The target is a VOC domain-containing protein from Actinomycetota.

Target sequence: MSPIAKFSLVAIDSRDPVALAEFYASITGWRIQPWQDDGWIELASEVGATIAFQKAPGHVPPQWPGDAHPQQLHLDFDVPDLDEGERRVLGIGARKTDLQPAPDNFRVFLDPAGHPFCLVRGA

Starting nanobody (VHH), numbered sequentially rather than by an antibody scheme: EVQLVESGGGVVQPGGSLRLSCAASGFTFSVWTMYWYRQAAGIERELIASISDDGRTKYVDSVKGRFTISRDNSENTMYLQMNSLRAEDTGLYYCTAEPGEDGIQLIGRYRYWGQGTLVTVSS

All structures and binding effects described here are predicted by computation, and none has been measured.

The first mutant, Phe27Lys + Trp32Phe in the binder's CDR1, is predicted to destabilize the complex severely. In the starting design, Phe27 rests against target Ala102, while Trp32 lies against target Pro101 and hydrogen-bonds to its backbone. Lysine brings a charge to a nonpolar contact, and phenylalanine lacks the ring NH that tryptophan donates. The mutant cannot be placed reliably on the target, and either substitution could be responsible. The starting design remains the parent sequence, the best so far, on which the next mutant is built and against which it is judged.

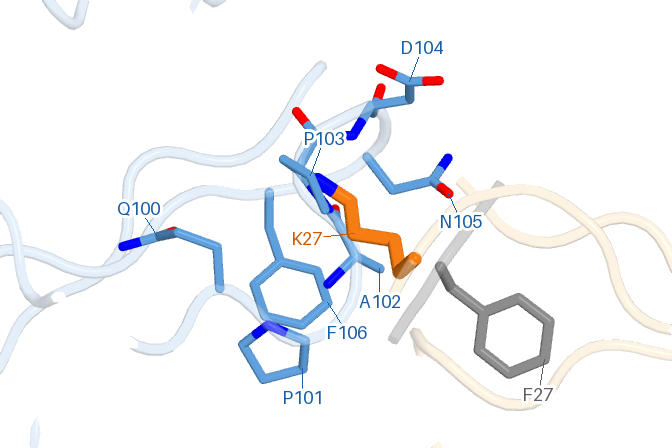
Phe27Lys, laid onto the parent's pose beside target residues Gln100 to Phe106, with the old side chain gray, the new one orange and the target blue. Here and below, any dashes link polar atoms that lie close in one sampled model; a bond that most other predictions lack is treated as absent in the text.

Gly26Lys, also in CDR1, is predicted to impair binding. Gly26 only grazes target Asp104, and although a lysine might be expected to pair with that carboxylate, no dependable binding mode emerges. The loop may need glycine's small size or backbone freedom, but the contacts do not settle this.

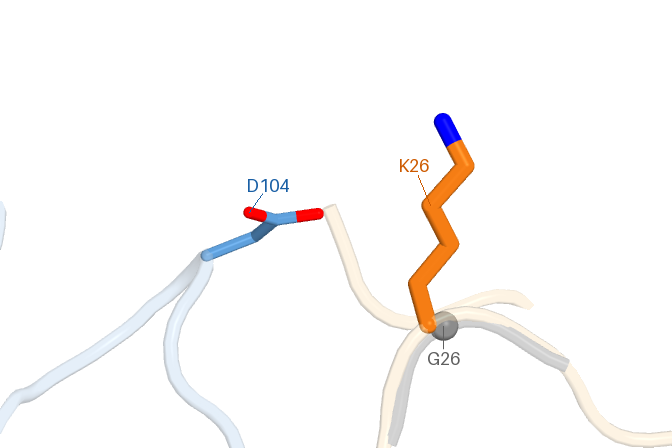
Gly26Lys beside target Asp104.

With Gly103Leu in CDR3, predicted affinity is higher. The glycine offers only a backbone hydrogen bond to target Gly66. Leucine lays its side chain against target Trp64, Pro65, Leu99 and Pro101, and its backbone bonds to Trp64. Binder Asp102 takes over the bond to Gly66, while binder Tyr112 loses its packing against target Asn105. The gain probably comes from filling a nonpolar space between two target loops. This mutant becomes the parent sequence.

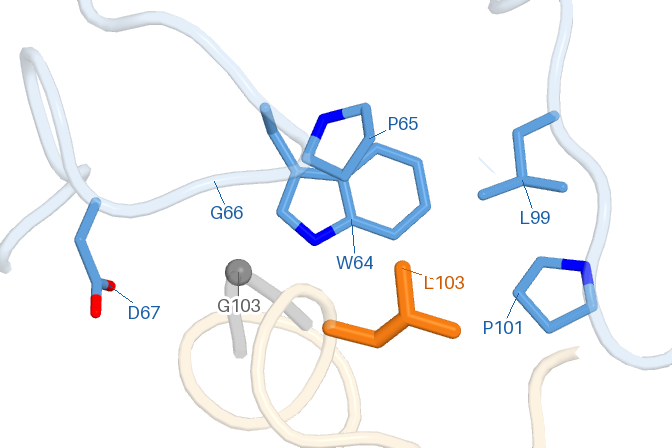
Gly103Leu among target Trp64, Pro65, Gly66, Leu99 and Pro101.

Gly26Ala + Leu103Asp, spanning CDR1 and CDR3, is predicted to be very damaging. Gly26 only brushes target Ala102 and Asp104, whereas Leu103 occupies the nonpolar patch around target Trp64, where burying a carboxylate should be costly. That makes aspartate the natural suspect, but the mutant yields no trustworthy complex, and losing the glycine may also contribute.

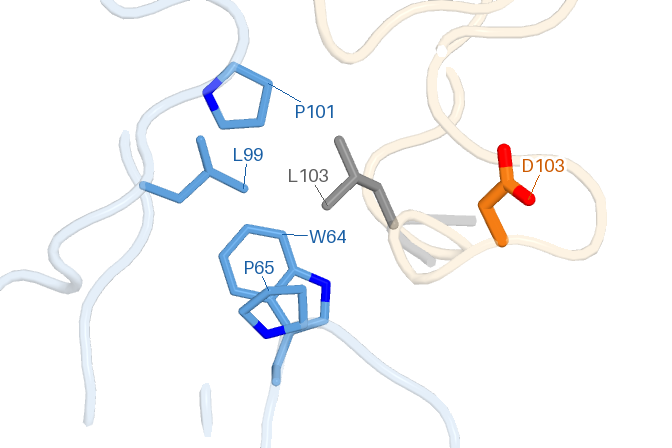
Leu103Asp, laid onto the parent's pose, with target Trp64, Pro65, Leu99 and Pro101.

The CDR3 substitution Ile107Gly is predicted to be harmful. Isoleucine presses against target Pro101 and Phe106, and glycine keeps no lasting contact. Its neighbors rearrange: binder Arg109 gains a salt bridge to target Asp78, for example, while binder Leu103 and Leu106 lose their backbone bonds to target Trp64 and His74. The new contacts apparently do not repay the losses.

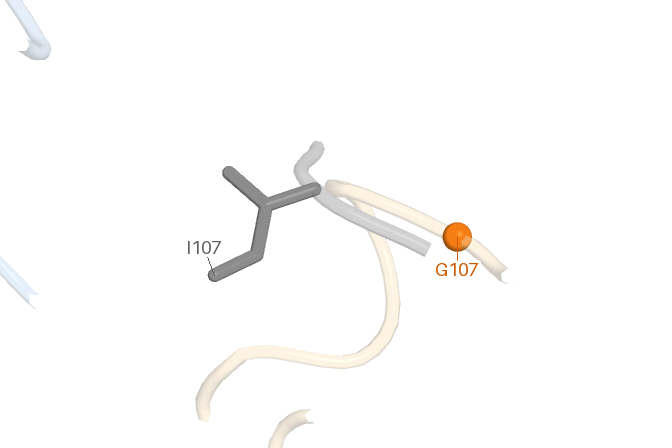
Ile107Gly, with the parent binder laid onto the mutant's pose and no target residues drawn.

Ile107Thr, at the same position, lowers predicted affinity. Threonine still reaches target Phe106 but not Pro101, and binder Leu106 loses touch with target Cys118. Threonine is branched like isoleucine but smaller and more polar, which suggests that this site needs nonpolar bulk as well as shape.

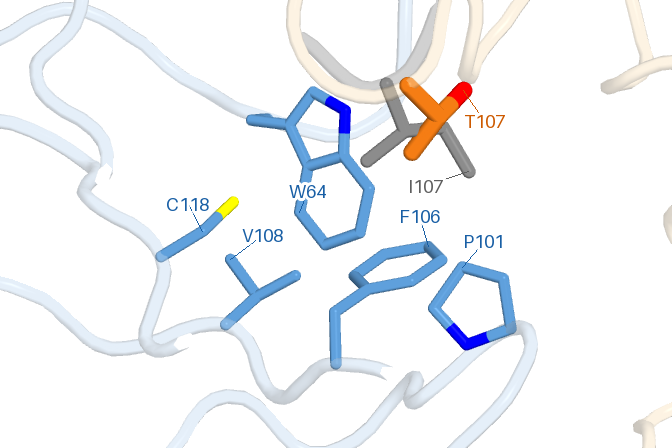
Ile107Thr with target Trp64, Pro101, Phe106, Val108 and Cys118.

In CDR1, Trp32Lys is predicted to impair binding greatly. In the parent sequence, the indole covers target Pro101 and Phe106 and donates a hydrogen bond to the Pro101 backbone. With lysine, no convincing bound arrangement is found. Lysine can donate hydrogen bonds too, but a flexible, charged chain is probably a poor replacement for a broad ring that holds its donor in place.

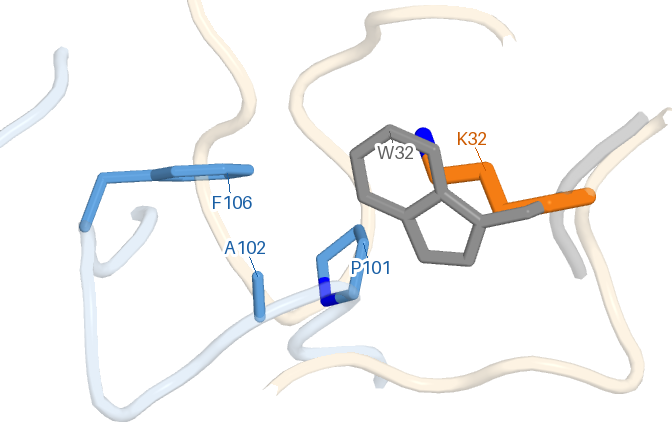
Trp32Lys, laid onto the parent's pose, near target Pro101, Ala102 and Phe106.

Val31Ile, one residue earlier in CDR1, is predicted to be tolerated, with essentially no change in binding. Valine touches target Pro101, and the longer isoleucine also reaches Leu99. Binder Thr28 and Tyr112 gain hydrogen bonds, but binder Leu103 gives up contact with target Pro65 and Leu99. The gains and losses seem to cancel, and the parent sequence keeps valine.

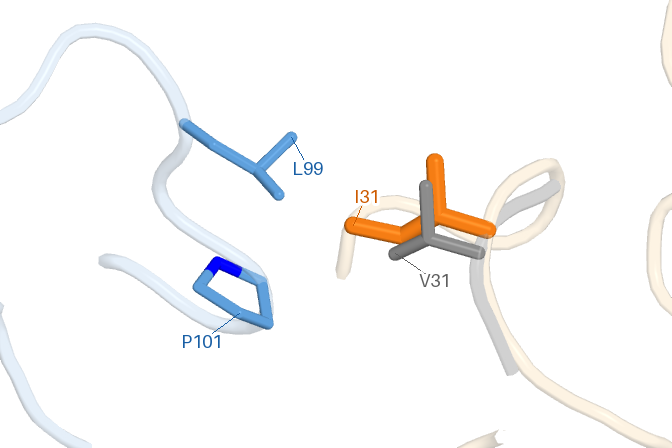
Val31Ile beside target Leu99 and Pro101.

The CDR3 pair Asp102Phe + Leu106Lys is predicted to destabilize the complex strongly. Asp102 lies against target Gly66, bonded backbone to backbone. Leu106 nestles among target Trp64, His74, Val108, Pro116 and Cys118, with a backbone bond to His74. The mutant has no reliable placement. A charge in that largely nonpolar pocket is a plausible cause, although the effects of the two substitutions cannot be separated.

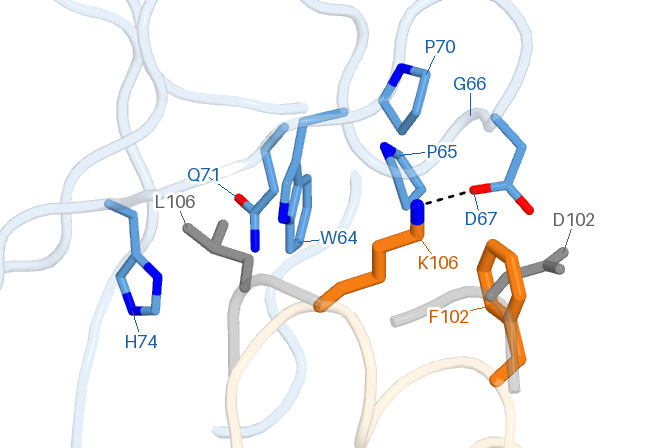
Asp102Phe + Leu106Lys with target Trp64, Gly66, Asp67, Gln71 and His74.

Tyr110Phe in CDR3 is predicted to improve binding. Both rings sit against target Phe106 and Val120, so the contacts alone do not explain the difference. One possibility is that the tyrosine hydroxyl sheds water on binding without finding a partner on the target. Phe110 is carried into the parent sequence.

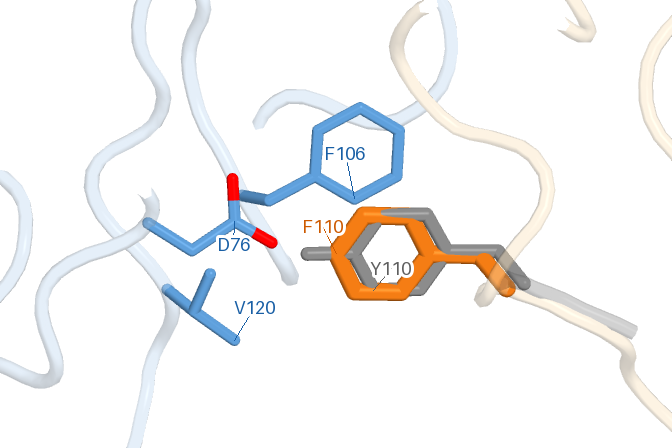
Tyr110Phe with target Asp76, Phe106 and Val120.

Phe27Ile + Thr28Val, at adjacent CDR1 positions, is predicted to be advantageous. Where Phe27 leans on target Ala102, isoleucine only skims Pro101 and Ala102. Valine preserves threonine's packing and backbone hydrogen bond with target Pro101, but cannot make its side-chain bond to the backbone of target Gln100. Since contacts are lost, they do not account for the gain, and neither substitution can be credited alone. Both enter the parent sequence.

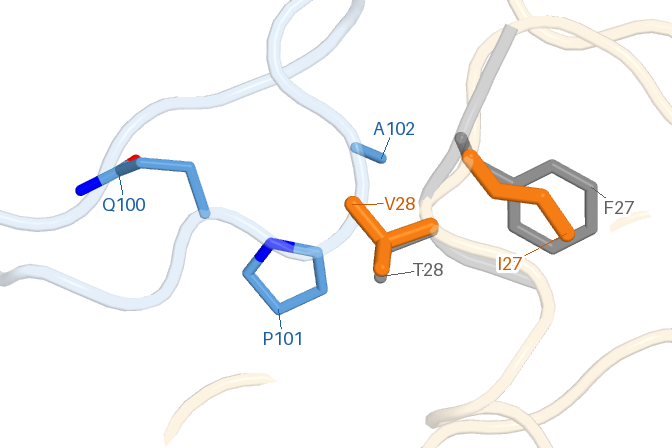
Phe27Ile + Thr28Val beside target Gln100, Pro101 and Ala102.

For Arg109Asn in CDR3, predicted affinity is much lower. Arginine forms a salt bridge with Asp76 on a target strand, which the shorter, neutral asparagine scarcely reaches. The size of the effect suggests that this charge pair is a major anchor.

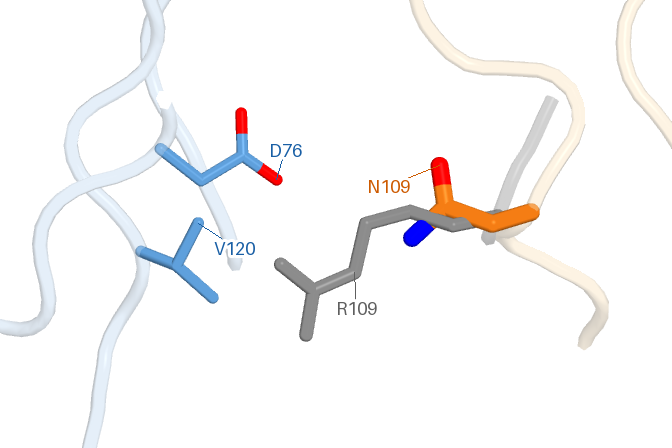
Arg109Asn near target Asp76 and Val120.

Arg109Ile, a nonpolar substitution at the same site, is predicted to be highly damaging. Isoleucine cannot pair with target Asp76, and no credible complex is obtained. With a polar and a nonpolar replacement both faring so poorly, the position most likely depends on arginine's charge and reach.

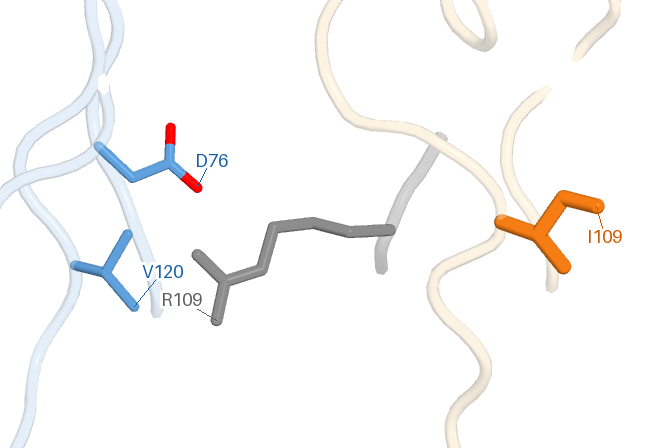
Arg109Ile near target Asp76 and Val120.

Leu106Phe in the binder's CDR3 is predicted to destabilize the complex. The ring retains all of leucine's partners and adds target Gln71 and Phe117. Nearby, however, binder Leu103 loses its backbone bond to target Trp64 and its contact with Leu99, and binder Gln105 loses its backbone bond to target Gln71. The larger side chain seems to fit only by disturbing the rest of the loop, so more contacts at one residue need not mean a better interface.

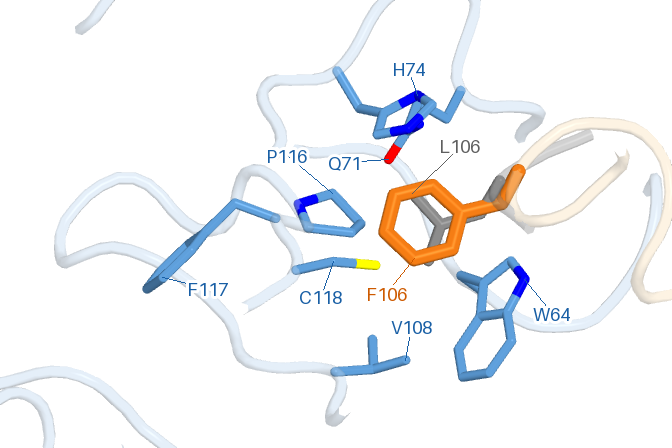
Leu106Phe among target Trp64, Gln71, His74, Val108, Pro116, Phe117 and Cys118.

With Phe110Trp in CDR3, predicted affinity is lower. Tryptophan meets the same target residues as phenylalanine, Phe106 and Val120, leaving no evident cause in the contacts. Because tyrosine also ranks below phenylalanine here, the site may prefer a compact ring with no polar group.

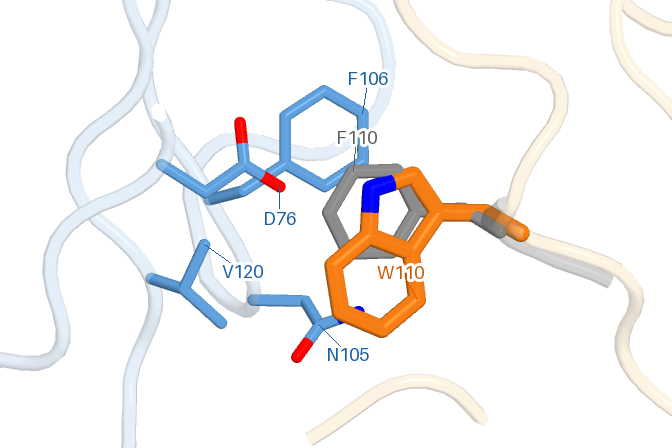
Phe110Trp with target Asp76, Asn105, Phe106 and Val120.

Ile107Gly, now made in CDR3 of the current parent sequence, is predicted to impair binding. Here isoleucine touches target Trp64, Pro101 and Phe106, and glycine holds none of them. Binder Leu103 also loses its backbone bond to target Trp64 and its packing against Pro65 and Leu99. New contacts, including a salt bridge from binder Glu1 to target Arg121, do not appear to compensate. Leu103 is disturbed in both backgrounds, suggesting that Ile107 helps to position the loop.

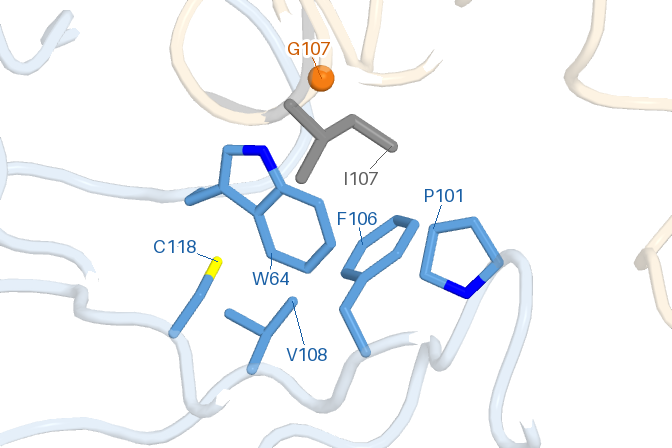
Ile107Gly with target Trp64, Pro101, Phe106, Val108 and Cys118.

The best design of the series carries Phe27Ile + Thr28Val + Gly103Leu + Tyr110Phe. Its predicted binding is far better than that of the starting design, and its interface is modelled with moderate confidence.

Final sequence: EVQLVESGGGVVQPGGSLRLSCAASGIVFSVWTMYWYRQAAGIERELIASISDDGRTKYVDSVKGRFTISRDNSENTMYLQMNSLRAEDTGLYYCTAEPGEDLIQLIGRFRYWGQGTLVTVSS

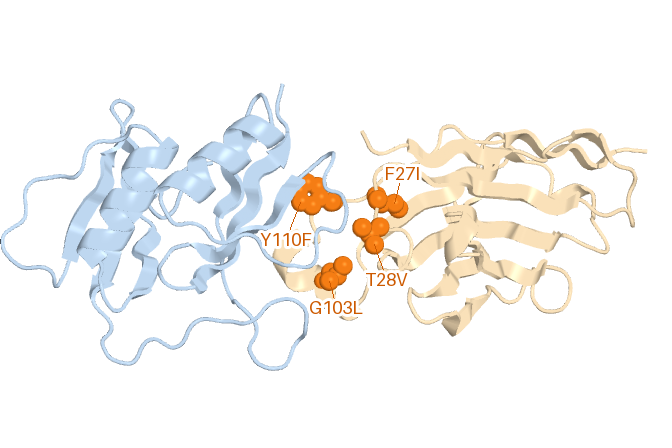
The whole final complex, with the target pale blue, the binder pale orange and the side chains that differ from the start as orange spheres.

For this target, the predictions favor a CDR3 that presents well-sized nonpolar side chains beside one charged anchor. Binder Leu103 spans the target loops bearing Trp64 and Pro101, Leu106 fills the pocket around target His74, Val108 and Cys118, and Ile107 covers target Pro101 and Phe106. Binder position 110 does best with phenylalanine among the rings tried, and position 109 with an arginine that reaches target Asp76. In CDR1, the favored design holds target Pro101 through the ring of Trp32 and the backbone of residue 28, with Ile27 and Val28 preferred as a pair and either valine or isoleucine accepted at 31.

The predictions argue against lysine at binder positions 26 and 32, smaller side chains at 107, neutral ones at 109, and bulk beyond leucine at 106 or phenylalanine at 110. Charges at 103 and 106 also look unfavorable, although that evidence comes only from double mutants.